The target is a MaoC-like domain-containing protein from Hyphomicrobiales.

Target sequence: MSGEIKIGDKLPETVIGPFDAEALARYAEVSGDDNPLHLDDALAARIGLAAPPVHGMKLLAAFEPMLKGWRKDLRLVGLSAKFIQPILRGETVTLSGRVLRASDDEVFVRLFAHGAARTPGVIGEATLRRGTRS

Starting nanobody, numbered sequentially rather than by an antibody scheme: QVQLQESGGGLVQAGGSLRLSCAASGIILKNNNMAWYRQTPGKQRERIAIIFPEGATTYVDSVKGRFTISRDDAKNTMYLQMNSLIPEDTAVYYCNLIRISKKGLNDFWGRGTQVTVSS

Predicted structure:
């Protein structure tokens, strides 16, 4: 990979999931978010979902390994997201992104997580800083 | 006591916009599911939009791209922005808070606000 980062550069796509019931139950245990909406098919169905949704924070966290895999020389200093629509258990999730700004010391990227729907489930932004020599 | 109160309904010409509000008291909106429903006479109440605790939303196809559900947790208020209104959007609109717990689902409802879209 060349070292130069330019506005408009696309990050490599990363595929994660699909997540099964065991994966969501484990996330609920380790995160402390045990809201039964993520775990109980009948409750999800009663509110109009075909399956329990994946925890939004689990999806947000998945961007960090994707960014580290893209450029190991960049340090993640900010990560935020808007949760647009649910991504459901059983959906394959594609993570993607593009560079919005790049300077000598900072890179801003826009991030996307897509499940089965054409529109993204999560839109994120990350700020990365170039490493200092230490 | 839990109270949900809708406001912002009224008469509007086709193509126009309205913003509905649902103020909550006696319960915190944060970490609960919220929804907008609508009902025309003689029909079942239809869920048209949901906002989840994390901020994700879903919409029925008939309102996608025209309606936006949102929430202001600091004001304990949910909103429905309705754009490009058509006469078929005429209905009573209800806000709904859906509390999900290990014991199941509890519903709370507002009284409704009338929206009338004239051609």
């Amino acid at each position: 990979m060349s070292g130069e980062i330019k506005i408009g550069d696309k990050l490599p796509e990363t595929v994660i999931g699909p997540f099964d019931a065991e994966a969501l139950a484990r996330y609920a245990e380790v995160s402390g978010d045990d809201n039964p909406l993520h775990l109980d098919d009948a409750l999800a169905a009663r509110i109009g979902l075909a399956a329990p949704p994946v925890h939004g924070m689990k999806l947000l966290a998945a961007f960090e390994p994707m960014l580290k895999g893209w450029r190991k020389d960049l340090r993640l200093v900010g990560l935020s997201a808007k949760f647009i629509q649910p991504i459901l258990r059983g959906e394959t999730v594609t993570l993607s992104g593009r560079v919005l700004r790049a300077s000598d010391d900072e890179v801003f990227v826009r991030l996307f997580a897509h499940g089965a729907a054409r529109t993204p489930g999560v839109i994120g932004e990350a700020t990365l800083r170039r490493g200092t020599r230490s | 006591q839990v109270q949900l109160q809708e406001s912002g309904g009224g008469l509007v010409q086709a193509g126009g916009s309205l913003r509905l509000s649902c103020a909550a008291s006696g319960i915190i909106l944060k970490n609960n599911n919220m929804a907008w429903y609508r009902q025309t006479p003689g029909k079942q109440r239809e869920r048209i939009a949901i906002i989840f605790p994390e901020g994700a939303t879903t919409y029925v196809d008939s309102v996608k791209g025209r309606f936006t559900i949102s929430r202001d947790d600091a004001k304990n208020t949910m909103y429905l922005q309705m754009n490009s209104l058509i006469p078929e959007d005429t209905a009573v609109y209800y806000c709904n808070l859906i509390r999900i717990s290990k014991k199941g689902l509890n519903d709370f409802w507002g009284r409704g606000t009338q929206v009338t879209v004239s051609s």

Every structure and effect described here is a computed prediction, not a measurement.

## Round 1: A56R and S101R

Does predicted binding go up, go down or stay flat when the binder carries both A56R and S101R? Down, by a lot.

In CDR2, Ala56 forms a backbone-to-backbone hydrogen bond with the target's Phe83 and nestles against Phe83, Gln85 and Pro86. Ser101, in CDR3, only grazes the target's Pro36. With both arginines, the binder cannot be placed reliably. Crowding at position 56 is a plausible cause, but the two changes cannot be judged separately. The starting design remains the parent sequence.

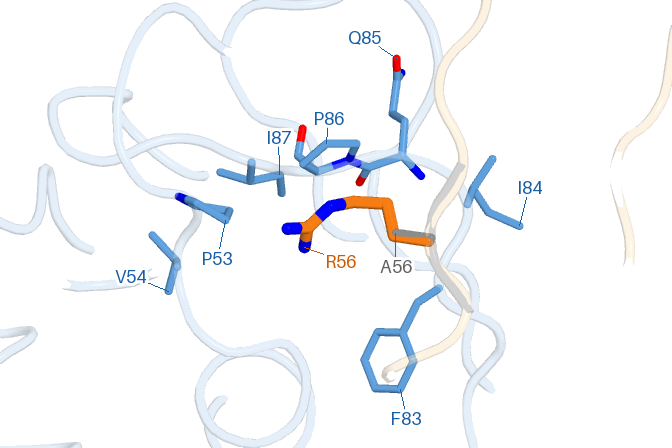
A56R laid onto the earlier pose near target Phe83, Gln85 and Pro86, with the old side chain gray, the new one orange and target residues blue. The close-ups each come from a single predicted structure, whose polar contacts are dashed; only those that persist from model to model count as bonds in the text.

## Round 2: E54L

True or false: E54L is predicted to bind less tightly than the parent sequence? False; it is predicted to bind more tightly.

Glu54 in CDR2 rests against the target's Phe83. Leucine keeps that contact and adds the target's Met57, and these nonpolar neighbors probably suit it better than they suit a charged group. Elsewhere, binder Arg47 gains a hydrogen bond to the backbone of target Arg46, while binder Ile100 loses contact with target Ile47. E54L is carried forward.

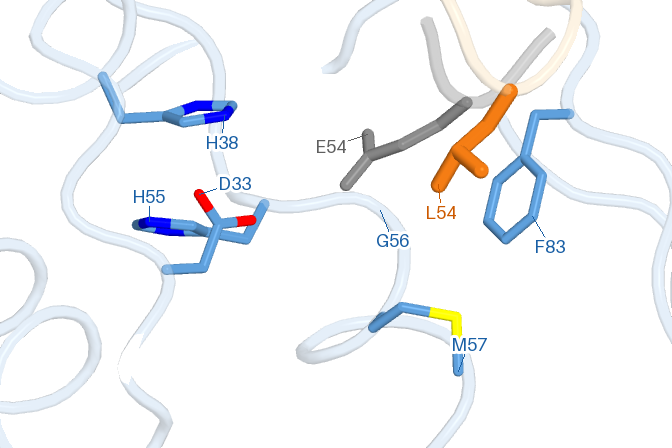
E54L beside target Gly56, Met57 and Phe83.

## Round 3: G104I

What happens to binding when the binder carries G104I? It is expected to weaken.

Gly104 in CDR3 just brushes the target's Leu43. Isoleucine finds no lasting contact, and binder Ile50 comes away from target Ile47. The loop may need glycine's flexibility or small size, and the change is dropped.

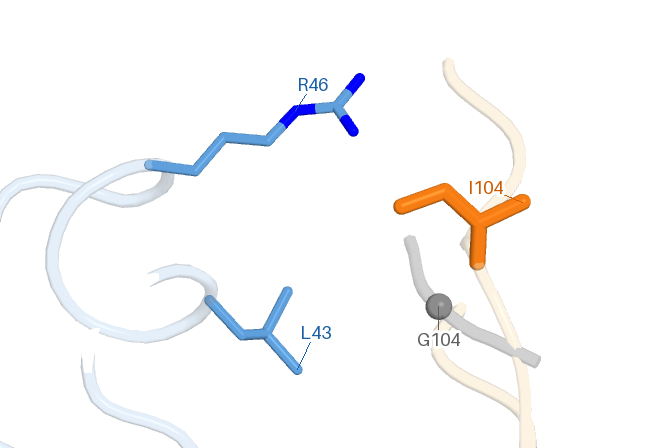
G104I near target Leu43 and Arg46.

## Round 4: G104L

Up, down or flat: where does G104L take modelled binding? Down.

Like isoleucine, leucine gives up the light touch on target Leu43, finds no steady partner and costs the contact between binder Ile50 and target Ile47. Two differently branched side chains have the same effect, which suggests that the trouble lies in adding bulk or losing glycine. Gly104 stays.

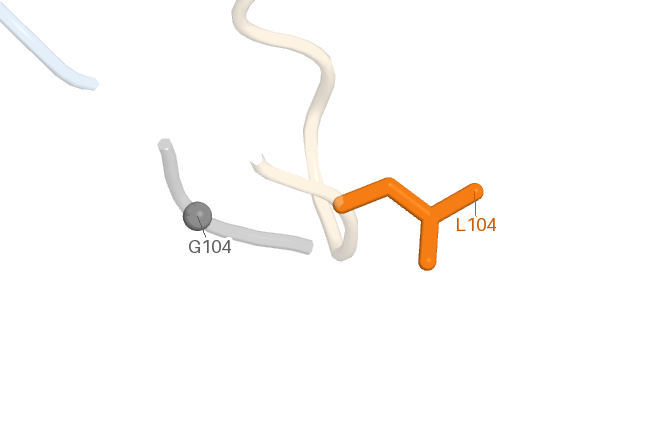
G104L with the old binder laid onto the new pose and no target residue close enough to draw.

## Round 5: L54V

Is it true that L54V should bind less tightly than the parent sequence? Yes, predicted binding is weaker.

The binder's Leu54 touches both Met57 and Phe83 on the target, whereas valine touches only Phe83. Valine is also nonpolar but shorter, so reach appears to matter here. The parent sequence keeps leucine.

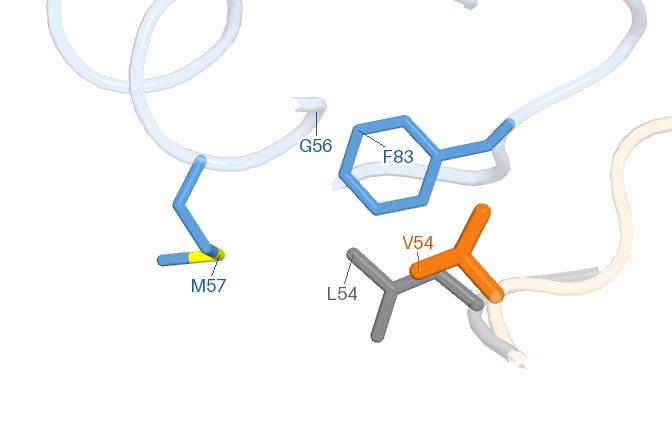
L54V beside target Gly56, Met57 and Phe83.

## Round 6: I50W

What becomes of binding with I50W? It is predicted to deteriorate sharply.

Ile50 in CDR2 lies against the target's Ile47, a pairing of two aliphatic side chains. With tryptophan, no dependable arrangement of the complex emerges. Its double ring may be too large for the space, though there are no new contacts to check that against. Ile50 is retained.

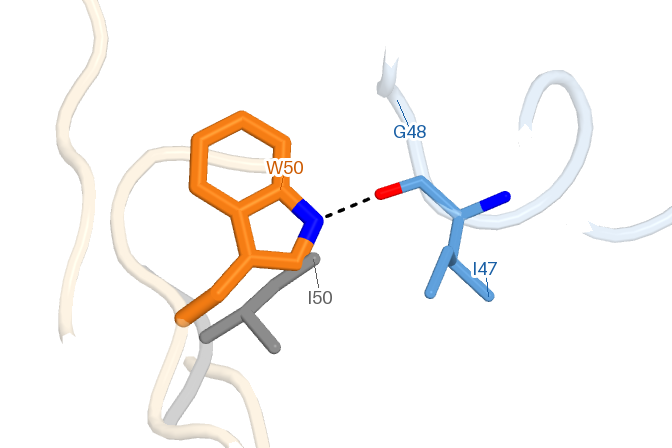
I50W near target Ile47 and Gly48.

## Round 7: K102R

Does K102R move computed binding up, move it down or leave it flat? Down.

Lys102 in CDR3 forms a salt bridge with the target's Asp34, and so does arginine. The contacts therefore do not explain the decline, and keeping the charge is evidently not enough. Lysine stays.

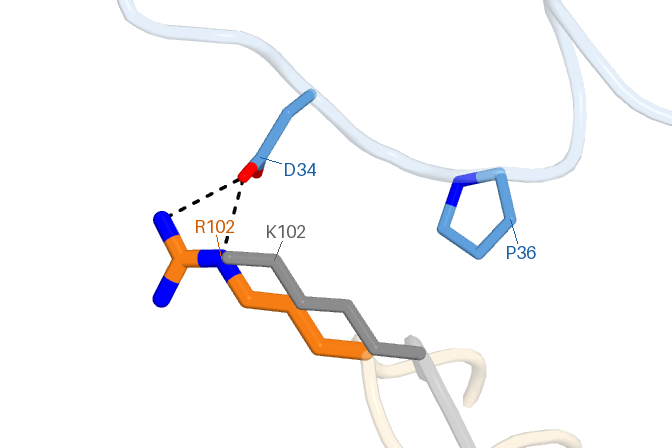
K102R beside target Asp34 and Pro36.

## Round 8: T57S

True or false: T57S loosens predicted binding relative to the parent sequence? False; predicted binding tightens.

Thr57 in CDR2 pairs its backbone with that of the target's Ile84 and makes a further hydrogen bond to the same residue's backbone. Serine keeps only the backbone pairing, so no added contact accounts for the gain. Perhaps a smaller side chain lets the two backbones sit together more comfortably. T57S joins E54L in the parent sequence.

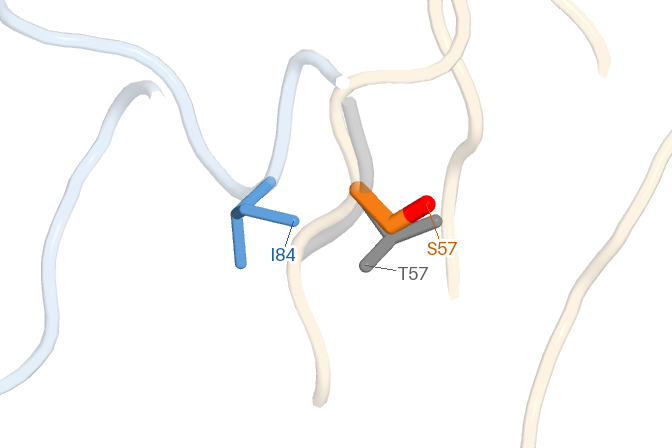
T57S next to target Ile84.

## Round 9: F52W

How does binding respond to F52W? It is expected to fall steeply.

Phe52 in CDR2 sits among the target's Leu37, Ile47, Leu49 and Pro86, a nonpolar cluster well suited to a phenyl ring. Tryptophan loses Leu37 while keeping the others. The site seems to select for shape, so a larger aromatic ring is a poor substitute. Phe52 remains.

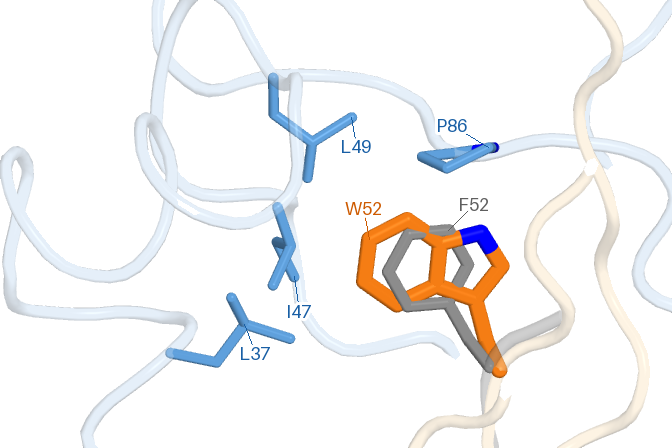
F52W among target Leu37, Ile47, Leu49 and Pro86.

## Round 10: G55L

Is modelled binding up, down or flat with G55L? Far down.

Gly55 in CDR2 makes only glancing contact with the target's Phe83, and the same is true of leucine, so the contacts leave the drop unexplained. Glycine can adopt backbone angles that strain other residues, and this loop may depend on that. The change is discarded.

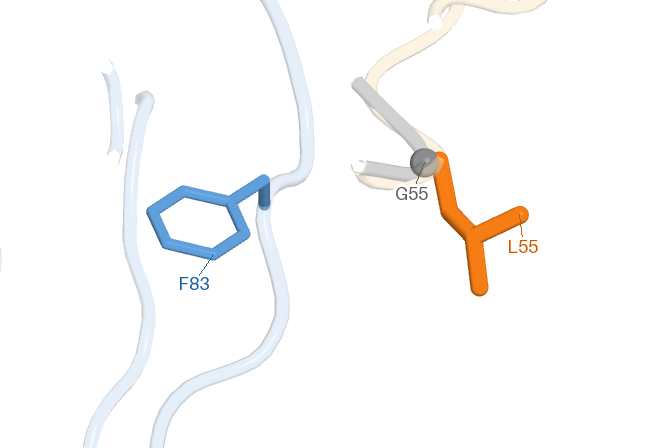
G55L near target Phe83.

## Round 11: L54Y

True or false: the L54Y variant is expected to hold the target less tightly than the parent sequence does? True, and by a wide margin.

In the current parent sequence, Leu54 contacts the target's Gly56, Met57 and Phe83. Tyrosine keeps only Phe83, as glutamate and valine do. Length alone is apparently not enough: leucine seems to fit against Met57 in a way that a rigid ring does not. Leu54 is kept.

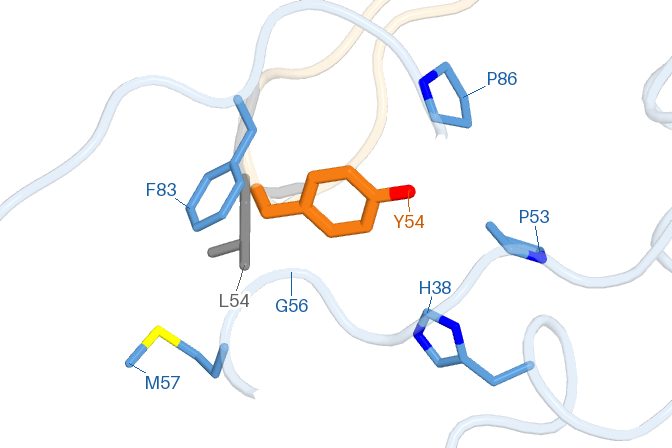
L54Y with target Gly56, Met57 and Phe83 among its neighbors.

## Round 12: N33V and L105F

What happens to binding when N33V and L105F come together? It is predicted to improve greatly.

In CDR1, Asn33 scarcely reaches the target's Leu37, whereas valine settles against it. In CDR3, Leu105 contacts the target's Leu43 and Arg46, and phenylalanine extends that to Ala42. Both changes plausibly cover nonpolar parts of the target's helices more fully, but neither can be credited alone.

Hydrogen bonds also appear from the backbone of binder Asn31 to target Asn35, and from the binder's framework Tyr37 to target Arg46. Binder Arg47 now lies near that same arginine, a potentially repulsive pairing. Both changes enter the parent sequence.

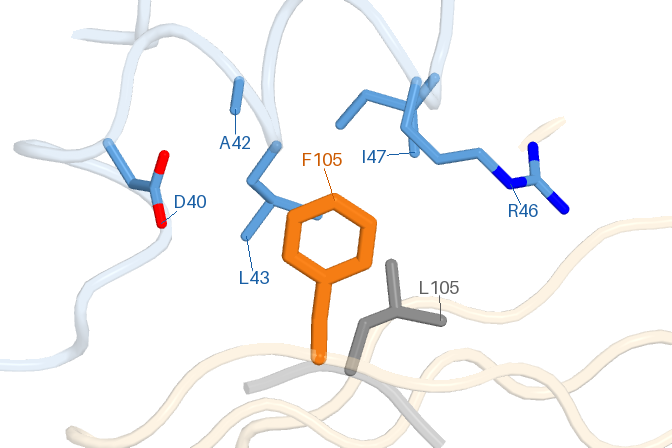
L105F beside target Ala42, Leu43 and Arg46.

## Round 13: I98F

Up, down or flat: what does I98F do to predicted binding? Down.

Ile98 in CDR3 leans on the target's Arg46, and phenylalanine touches the target's Ile47 as well. However, binder Tyr37 loses its hydrogen bond to Arg46 and binder Ile50 loses its contact with Ile47. The ring may disturb its neighbors at a cost greater than any relief from binder Arg47 no longer lying near target Arg46. Ile98 stays.

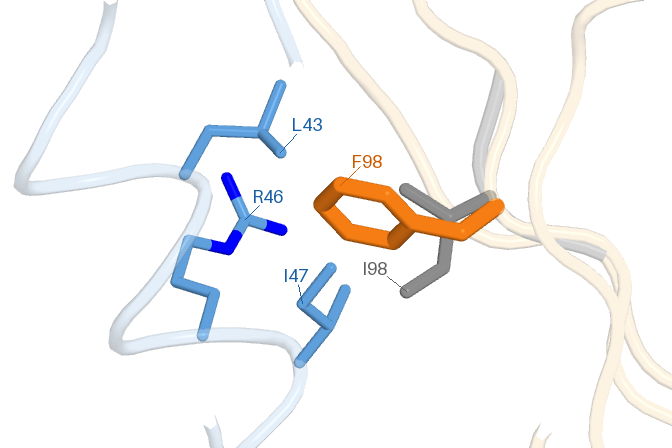
I98F near target Leu43, Arg46 and Ile47.

## Round 14: S57L

Is it true that S57L has weaker computed binding than the parent sequence? It is.

Leucine preserves the backbone hydrogen bond that Ser57 makes with target Ile84, but adds no contact, and the bond from binder Asn31 to target Asn35 disappears. Serine fares better than both threonine and leucine, consistent with a position that works through its backbone and prefers little bulk. Serine is retained.

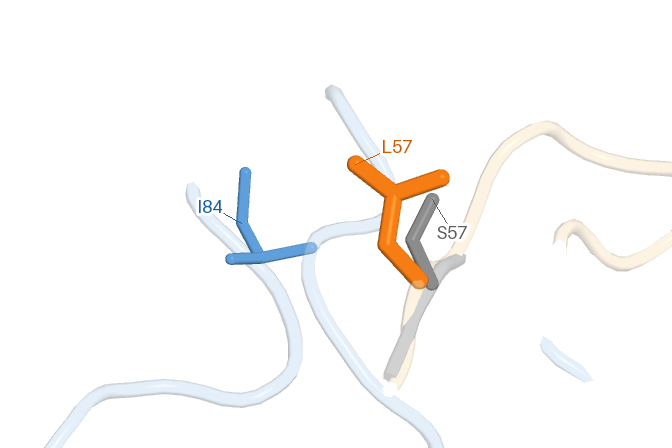
S57L next to target Ile84.

## Round 15: I98D

How does binding fare when the binder carries I98D? It is predicted to worsen severely.

Aspartate replaces isoleucine's packing against target Arg46 with a salt bridge, which looks attractive in isolation. Yet as with phenylalanine, binder Tyr37 and Arg47 lose their hydrogen bond and like-charge proximity to Arg46, respectively, and binder Ile50 parts from target Ile47. Isoleucine probably supports this local arrangement, and stripping water from a charged group may add a further penalty. The change is not kept.

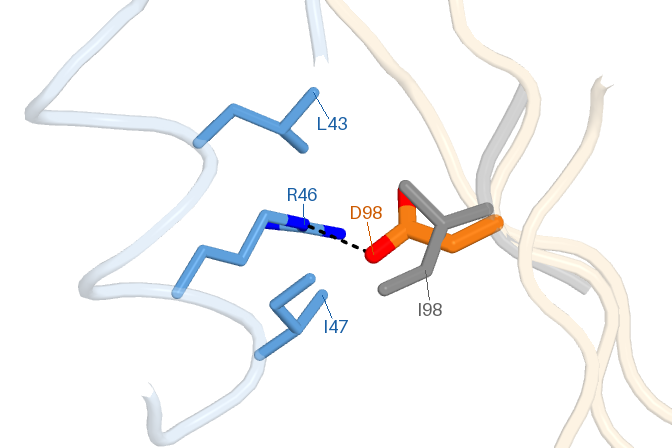
I98D near target Leu43, Arg46 and Ile47.

## Round 16: G55W and K102I

With G55W and K102I together, is expected binding up, down or flat? Down, and heavily.

Where Gly55 only skims target Phe83, tryptophan spreads over the target's Gly56, Phe83, Gln85, Pro86 and Val122. Ile102 gives up lysine's packing and salt bridge with target Asp34, leaving faint contact with Asp34 and Pro36. Binder Ala56 gains contact with target Ile84, and binder Asn96 a hydrogen bond to target Arg46. Meanwhile, binder Val33 and Phe52 both lose target Leu37, and binder Asn31 loses its bond to target Asn35.

Either change could be responsible, since other substitutions at each position also lower predicted binding. Neither is carried forward.

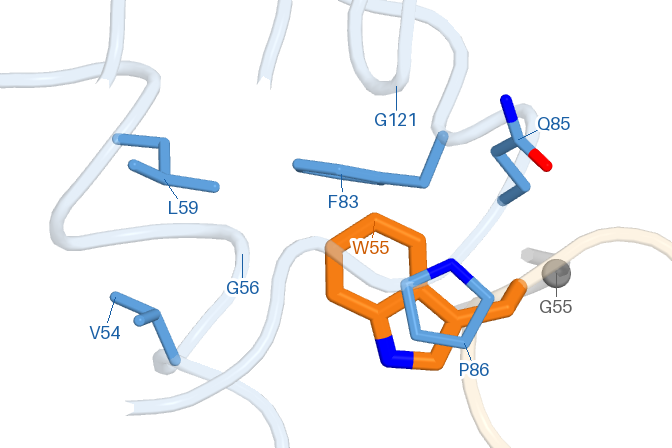
G55W among target Gly56, Phe83, Gln85 and Pro86.

## What the predictions favor

The best design carries N33V, E54L, T57S and L105F. It is predicted to bind far better than the starting nanobody, and its interface is modelled with confidence.

Final sequence: QVQLQESGGGLVQAGGSLRLSCAASGIILKNNVMAWYRQTPGKQRERIAIIFPLGASTYVDSVKGRFTISRDDAKNTMYLQMNSLIPEDTAVYYCNLIRISKKGFNDFWGRGTQVTVSS

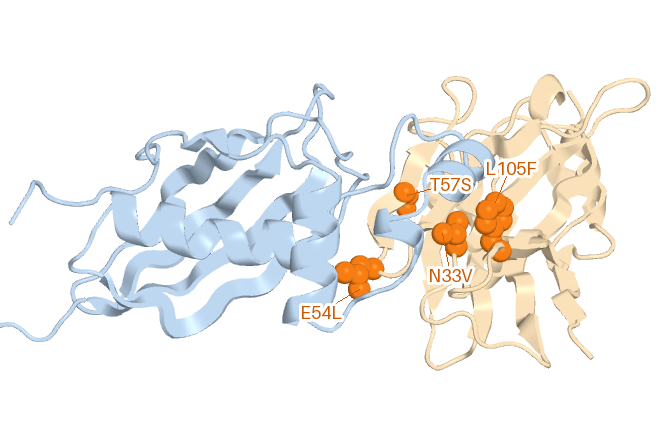
The whole final complex, with the target pale blue, the binder pale orange and side chains that differ from the start as orange spheres.

The predictions favor a CDR2 that pairs its backbone with the target's Phe83 and Ile84 through small residues, Ala56 and Ser57. Around that pairing, they favor nonpolar side chains of closely matched size: Ile50 against target Ile47, Phe52 among target Leu37, Ile47, Leu49 and Pro86, and Leu54 spanning target Met57 and Phe83.

On the target's helices, the binder's nonpolar Val33 and Phe105 are favored as a pair. Isoleucine is preferred at binder position 98, beside the target's Arg46, which also takes a hydrogen bond from binder Tyr37 and a salt bridge from binder Asp107. Lysine at binder position 102 is the preferred partner for target Asp34.

In the binder, the predictions argue against bulky replacements for Gly55 and Gly104, larger aromatic side chains at positions 50, 52, 54 and 98, a shorter side chain at 54, and acidic residues at 54 or 98. A new contact, even a salt bridge, may not make up for the neighboring contacts it displaces.